# A nanobody on the helices of a Hyphomicrobiales toxin

The starting design is a nanobody that lays its three binding loops, CDR1 to CDR3, across a mostly helical face of a toxin from Hyphomicrobiales.

Target: MRFDGYQLTPLAEADLEEIWVYTLNEWSLEQANSYINNVIDAFEGLRDGSKRDRPTDIRSGYLKYAVGSHVIYFWEDANSLIVVRILHGRMDVGRYL

Starting nanobody: QVQLVESGGGVVQPGRSLRLSCAASGFTSDLDVMGWYRQAPGKQRELVAYILVFINAIRYADSVKGRFTISRDNSKNTMYLQMNSLKPEDTAVYYCARSNLSEPSKQYWGQGTQVTVSS

In silico complex, binder last:
């Protein structure tokens, strides 16, 4: 068990909702639910250590993990995983972190 | 197995209010997606409001923002739609719906409740 728990920042929550809404509108409710479930599974996999992250070049202390077409950006605070943003893989990360 | 039962529909004058209820049997989960849809005669069913429980995100269709409020009572496993300042354009059959992110192909629908706004 790598972290005791995980939390999302308000920006990460907004990112997750935006992804769900976009996928719902462009594809289907089933695909939106499935995609978001995969992102949430990634949070738990990162928390328990079954999924391996990578350091970022953007800012010291940030870690990242790719899921689907998005990248989860997070860091550790008091043995908790803090999800900071969930950004599309083609976005300019420096602009949004 | 999830069953959904709507109630609270009726006939009201423009400007009045109604409160719809959606009672669910079965589990409440943080992975639930709960919502209200409506379908007017000759139109496609449209999303009115939803709750994405995992992040407690609540969103409304533009046509109902500021007038409708979605909420839930976990102790009663019930979702509500408070509909204020009703307009004739709100006339439709209203359906509650529930899905779960971990079972994305399964959607549950209520039987619908009629809301009629007319003078």

Numbering runs sequentially along each chain, without an antibody scheme. CDR2 rests against the target's Trp20 and Glu17 and extends its own Phe54 into a hydrophobic patch. CDR3 follows the target helix around Asn33 and Asn37, while CDR1 touches target Trp20 and Ile40.

All structures and binding outcomes here are predictions, with no measurements behind them. Each round makes substitutions in the current lead, the best nanobody so far, and the residues they touch are always the target's.

## CDR1 and CDR3 along the Asn37 helix

Q: Round 1 is Asp32Leu + Leu101Arg. Asp32 has no steady partner, and Leu101 lies against target Asn33, Ile36 and Asn37. What happens?

A: Predicted affinity rises, and this becomes the current lead. Leu32 meets target Asn33 and Asn37. Arg101 hydrogen-bonds to Asn37, rests on Ile40 and forms salt bridges with Asp41 and Glu44. Arginine probably suits this spot because its long stem crosses a hydrophobic surface to reach acidic residues, though the substitutions share the credit.

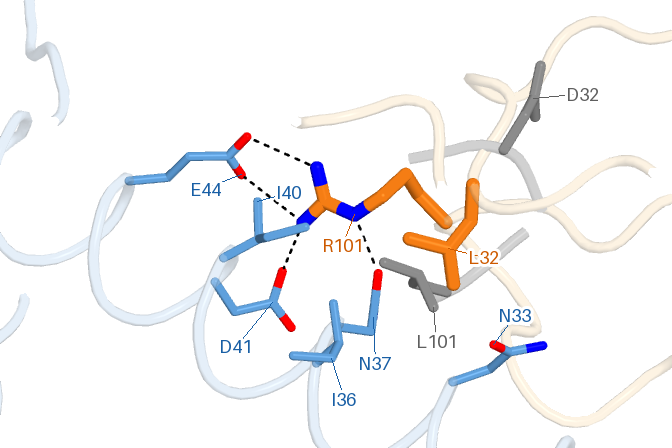
Asp32Leu + Leu101Arg near target Asn37, Asp41 and Glu44, with the old binder laid onto the new pose, old side chains gray, new ones orange and target residues blue. Dashes in these pictures mark polar contacts in a single prediction; the discussion ignores those that don't recur across predictions.

Q: Ser99 only grazes target Asn33. What does Ser99Thr do in round 2?

A: Predicted binding is essentially unchanged, and the lead stays. Thr99 also just brushes Asn33, so its extra methyl group seems to add little.

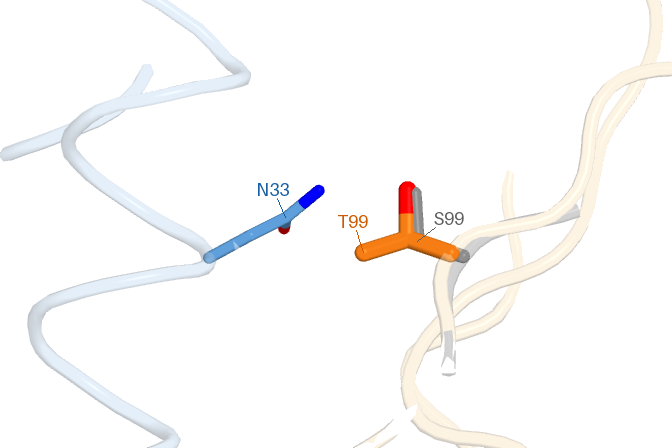
Ser99Thr beside target Asn33.

## CDR2 and CDR3 across the helical face

Q: Round 3 combines Leu52Asp + Pro104Leu + Ser105Met. Leu52 touches target Trp20 and Ile36, Pro104 meets Ser34 and Asn37, and Ser105 meets Glu30. How does it fare?

A: It is expected to be a much weaker binder and is dropped. No reliable pose emerges, so contacts cannot explain the result. A charge against hydrophobic residues and the loss of proline's rigidity are both plausible costs.

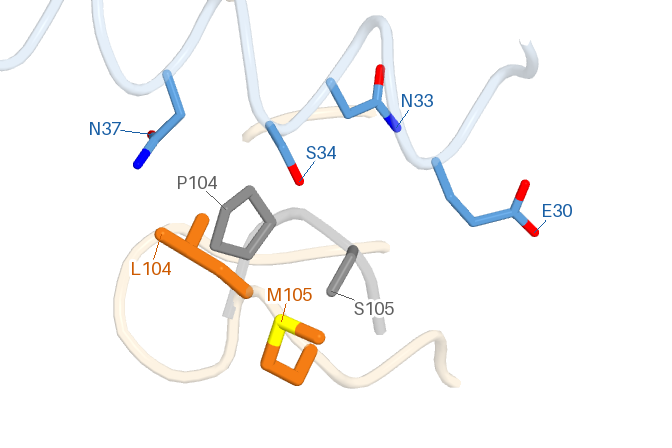
Pro104Leu + Ser105Met, laid onto the earlier design's pose, near target Glu30, Ser34 and Asn37.

Q: Ile55 contacts target Glu13, Leu16 and Glu17, while Arg101 spans Asn37, Ile40, Asp41 and Glu44. What follows from Ile55Asn + Arg101Gln in round 4?

A: Predicted affinity falls sharply, and the lead is kept. The variant cannot be placed with confidence. It may suffer from losing hydrophobic packing at 55, positive charge at 101, or both.

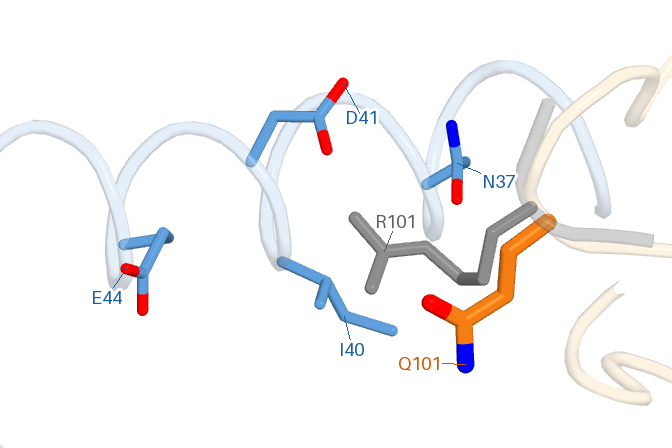
Arg101Gln with target Asn37, Ile40, Asp41 and Glu44.

Q: Phe54 sits among target Tyr6, Leu8, Leu16, Ile40 and Phe43. What does round 5's Phe54Ile bring?

A: The substitution is predicted to stabilize the complex and is carried forward. Ile54 touches Ile40 and Phe43, a smaller footprint that does not itself explain the gain. Perhaps a compact, branched side chain fits the patch with less strain than a ring.

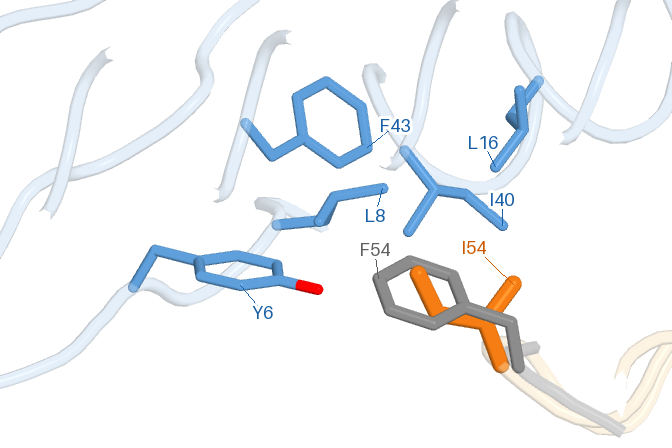
Phe54Ile among target Tyr6, Leu8, Leu16, Ile40 and Phe43.

Q: Round 6 makes Leu32Ser + Leu52Phe + Arg101Gln. Leu32 covers target Asn33 and Asn37, Leu52 touches Trp20 and Ile36, and Arg101 pairs with Asp41 and Glu44. What is the result?

A: Predicted binding is weaker, so the lead stands. Phe52 additionally reaches target Leu16 and Glu17, but Ser32 finds no stable partner and Gln101 only skims Asp41. The lost packing and salt bridges likely outweigh anything the ring adds.

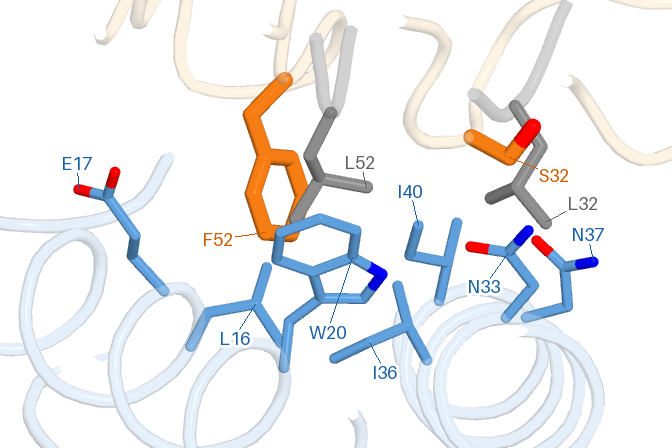
Leu32Ser + Leu52Phe near target Leu16, Trp20, Asn33 and Ile36.

Q: Ala57 lies against target Glu17 and Trp20, Ser99 hydrogen-bonds to Asn33, and Arg101 holds Asn37, Asp41 and Glu44. What about Ala57Lys + Ser99Asn + Arg101Phe in round 7?

A: Predicted affinity decreases steeply, and the variant is set aside. Its pose is too uncertain to read. Phenylalanine cannot make arginine's salt bridges, a possible cause, but the other substitutions may contribute.

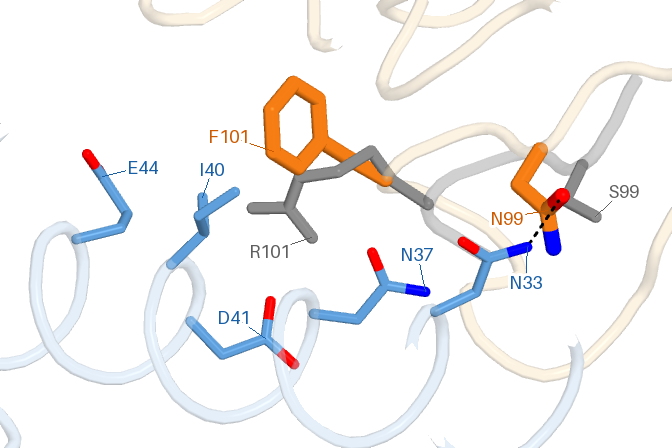
Ser99Asn + Arg101Phe near target Asn33, Asn37, Asp41 and Glu44.

## Around the target's Trp20

Q: Round 8 is Val33Ala + Ala57Phe + Arg59Phe. Each old residue touches target Trp20, with Val33 also meeting Asn33, Ala57 meeting Glu17 and Arg59 meeting Val21. What changes?

A: Predicted affinity holds about level, and the lead remains. Both rings contact Trp20, with Phe57 reaching Val21 and Phe59 reaching Leu24. However, Ala33 leaves Trp20 and the binder's Ser99 loses its hydrogen bond, so gains and losses may cancel.

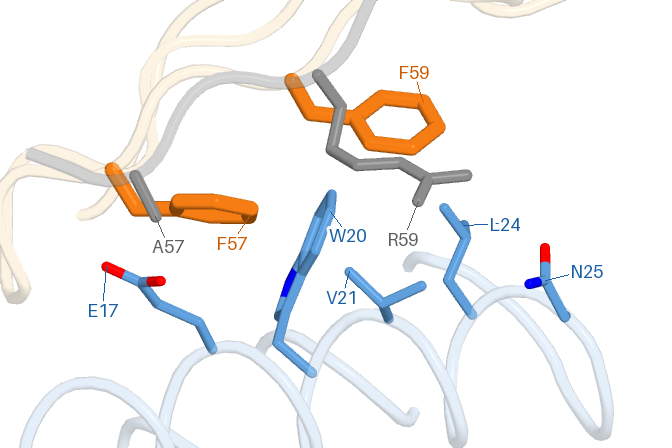
Ala57Phe + Arg59Phe beside target Glu17, Trp20, Val21 and Leu24.

Q: Val33 touches target Trp20 and Asn33, Tyr50 rests on Trp20 and Leu24, and Ser99 hydrogen-bonds to Asn33. How does Val33Thr + Tyr50Leu + Ser99Thr do in round 9?

A: It is expected to be a stronger binder and becomes the current lead. Leu50 keeps tyrosine's partners, Thr99 both bonds to and presses against Asn33, and Thr33 hardly reaches that residue. The binder's Arg59 gains a hydrogen bond to target Asn25. Since Ser99Thr alone is neutral in round 2, the gain probably involves the other substitutions, perhaps through a closer overall fit.

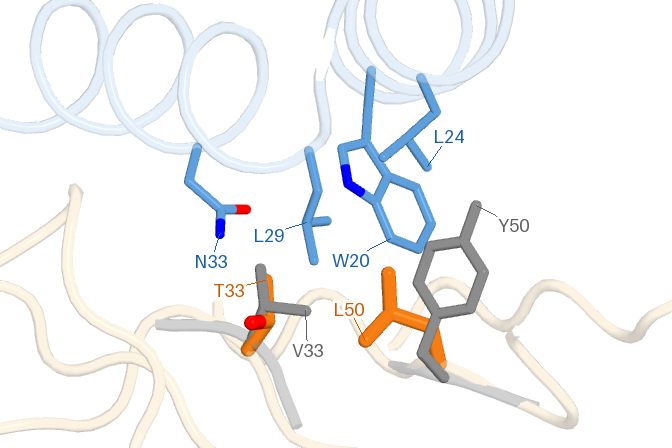
Val33Thr + Tyr50Leu near target Trp20, Leu24, Leu29 and Asn33.

## From the target's Glu30 to Asp41

Q: Arg101 now engages target Asn37, Ile40 and Asp41, while Ser105 lightly brushes Glu30 and Ser34. What does Arg101Leu + Ser105Thr do in round 10?

A: The pair is predicted to destabilize the complex and is not kept. Thr105 settles against Glu30, and Leu101 against Asn33 and Asn37, which the binder's Leu32 no longer touches. Losing arginine's hydrogen bonds and salt bridge is a likely cost.

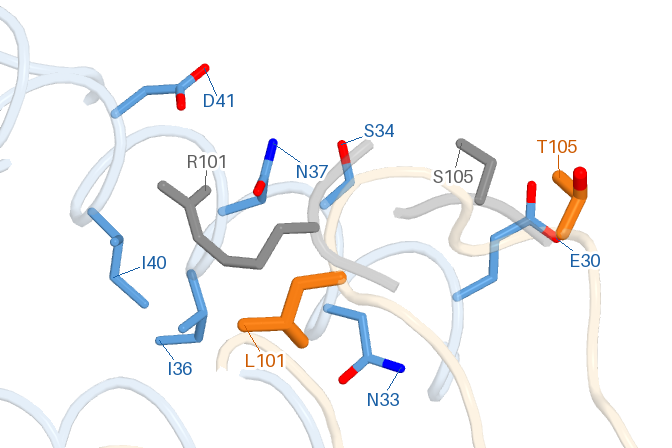
Arg101Leu + Ser105Thr along target Glu30, Asn33, Asn37 and Asp41.

Q: Round 11 is Leu32Asp + Ile55Val + Arg101Leu. Leu32 touches target Asn33 and Asn37, Ile55 meets Glu13, Leu16 and Glu17, and Arg101 bonds to Asn37 and Asp41. What results?

A: Predicted binding is far weaker, leaving the lead in place. Val55 retains isoleucine's partners, but Asp32 makes no lasting contact and Leu101 offers only packing. That suggests positions 32 and 101 matter most here, without isolating either.

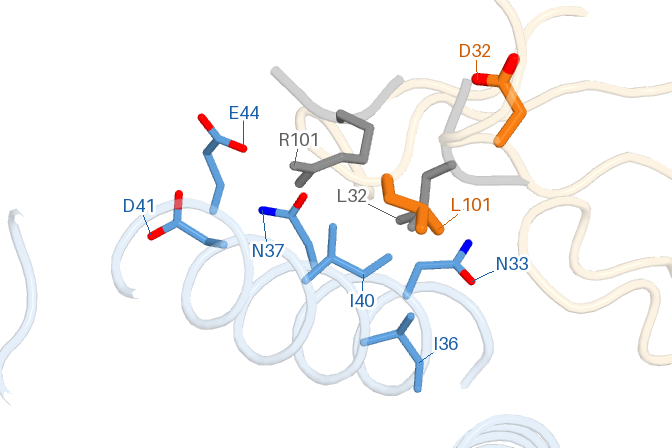
Leu32Asp + Arg101Leu near target Asn33, Asn37, Ile40 and Asp41.

## The surface by the target's Trp20, Asn25 and Asn33

Q: Ile51 grazes target Trp20, Leu52 lies against Trp20 and Ile36, and Arg59 touches Trp20 while bonding to Asn25. How does round 12's Ile51Val + Leu52Glu + Arg59Lys fare?

A: Predicted affinity falls a long way, and the variant is discarded. Val51 and Lys59 preserve the earlier contacts, whereas Glu52 loses Ile36 and the binder's Ile54 slips off target Tyr6 and Phe43. A carboxylate in hydrophobic surroundings is the likeliest problem, since it is costly to strip of water.

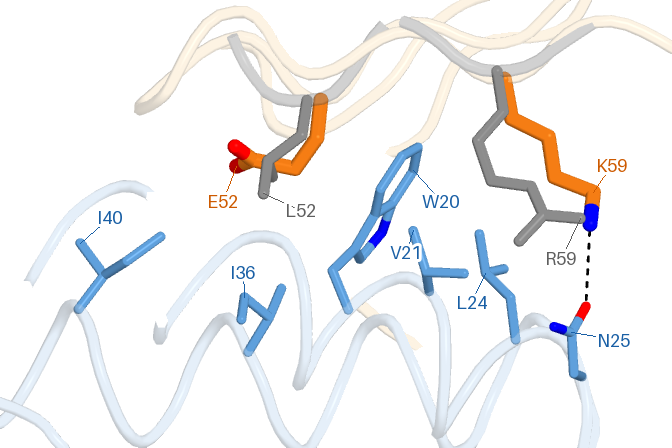
Leu52Glu + Arg59Lys near target Trp20, Asn25 and Ile36.

Q: Round 13 tests Arg59Gln alone, replacing the residue that meets target Trp20 and Asn25. What is the effect?

A: Predicted binding stays about the same, as does the choice of lead. Gln59 touches Trp20 and Val21 without bonding to Asn25, so neither that bond nor the charge appears essential.

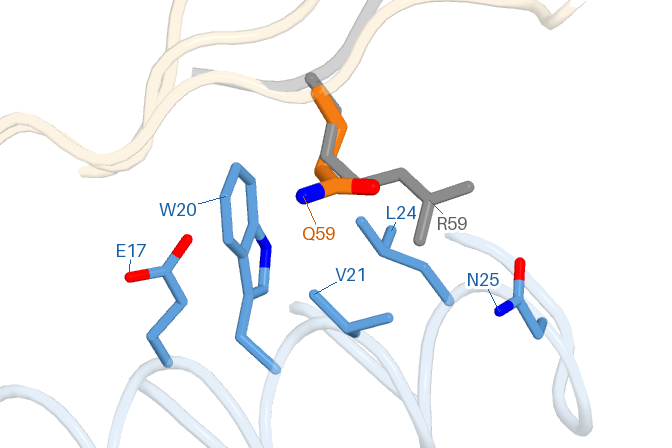
Arg59Gln beside target Trp20, Val21 and Asn25.

Q: Thr33 makes only glancing contact with target Asn33. What does Thr33Gly do in round 14?

A: Predicted affinity hardly moves, and the lead is retained. Gly33 has no steady partner, and although contacts shift elsewhere, the threonine side chain seems to contribute little.

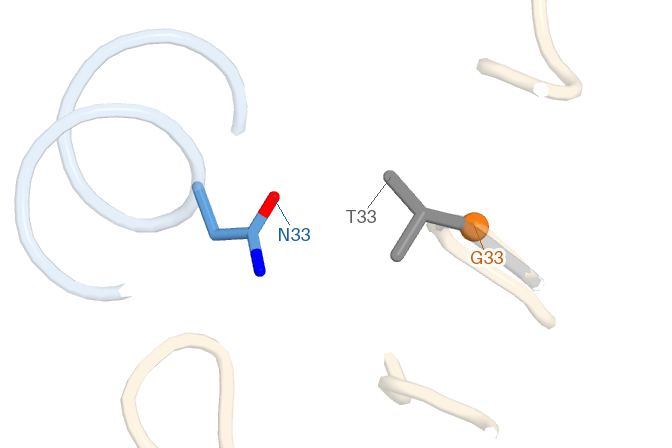
Thr33Gly beside target Asn33.

## Across both target helices

Q: Ala57 touches target Glu17 and Trp20, and Arg101 engages Asn37, Ile40 and Asp41. What comes of Ala57Phe + Arg101Gln in round 15?

A: This is expected to be a far weaker binder and is left behind. Phe57 adds Val21, while Gln101 keeps only a backbone hydrogen bond to Asn37. Phe57 is tolerated in round 8's combination, so the missing arginine is the more probable cause.

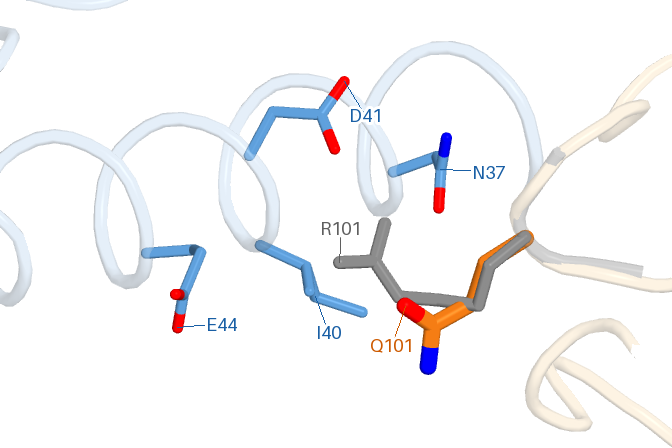
Arg101Gln facing target Asn37, Ile40, Asp41 and Glu44.

Q: Round 16 makes Leu32Asp + Arg101Leu, where Leu32 covers target Asn33 and Asn37 and Arg101 bonds to Asn37 and Asp41. What happens?

A: Predicted affinity decreases greatly, and the lead holds. Asp32 disengages, Leu101 merely rests on Asn33 and Asn37, and the binder's Thr99 loses its hydrogen bond. This reverses round 1 and suggests that the pair still matters after the later substitutions.

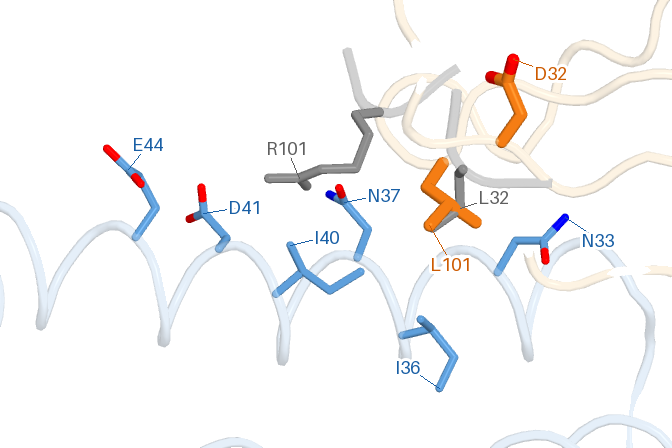
Leu32Asp + Arg101Leu against target Asn33, Asn37 and Asp41.

Q: Leu32 meets target Asn33 and Asn37, Leu52 meets Trp20 and Ile36, and Arg59 meets Trp20 and Asn25. What does Leu32Ile + Leu52Phe + Arg59Tyr do in round 17?

A: The set is predicted to destabilize the complex severely and is not adopted. Tyr59 keeps arginine's partners and adds Leu24, while Ile32 loses Asn33. Phe52 spreads onto Leu16 and Ile40, and the binder's Ile54 leaves target Tyr6 and Phe43. The ring at 52 may crowd its neighbor, though no single cause is isolated.

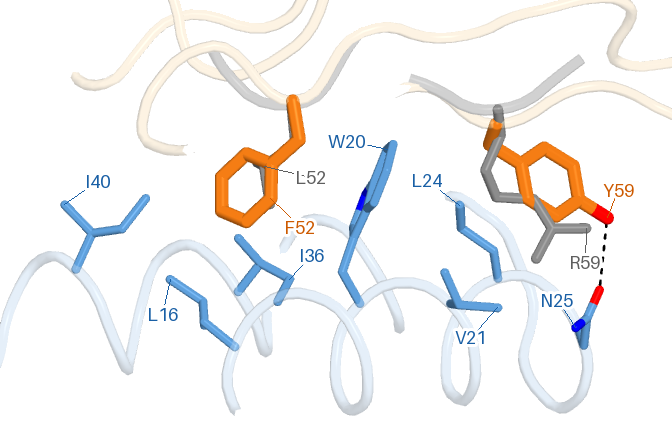
Leu52Phe + Arg59Tyr near target Leu16, Trp20, Asn25 and Ile40.

## The whole interface

The best design is the lead from round 9, carrying Asp32Leu + Val33Thr + Tyr50Leu + Phe54Ile + Ser99Thr + Leu101Arg. Its predicted binding is far stronger than the starting design's, and its interface is modelled with confidence.

Final nanobody: QVQLVESGGGVVQPGRSLRLSCAASGFTSDLLTMGWYRQAPGKQRELVALILVIINAIRYADSVKGRFTISRDNSKNTMYLQMNSLKPEDTAVYYCARTNRSEPSKQYWGQGTQVTVSS

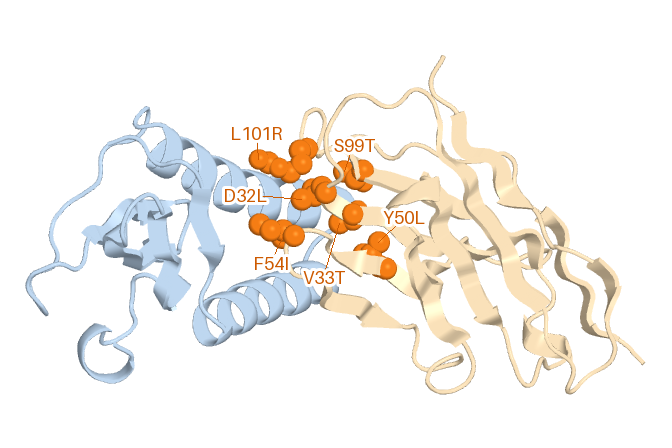
The final complex, with the target pale blue, the binder pale orange and side chains that differ from the start as orange spheres.

Along the target's Asn37 helix, the predictions favor arginine at binder position 101, where it can bond to Asn37, cover Ile40 and pair with Asp41. Every variant that replaces it fares worse, although each carries other substitutions too. Beside it, they favor leucine at 32, lying on target Asn33 and Asn37, and a small hydroxyl-bearing residue at 99.

In CDR2, the predictions favor medium-sized aliphatic side chains: Leu50 and Leu52 around target Trp20, Ile54 against Tyr6, Ile40 and Phe43, and Ile55 by Leu16. Only Ile54's benefit is shown by a single substitution. Binder positions 33 and 59 look permissive, and 57 may be too.

The changes to avoid, on the evidence of combined substitutions, are an acid or an aromatic ring at 52, a small polar or acidic residue at 32, and an uncharged residue at 101. Adding aromatic bulk brings no predicted gain in these rounds. This target appears to prefer compact hydrophobic packing, with a positive charge reaching its acidic edge at Asp41.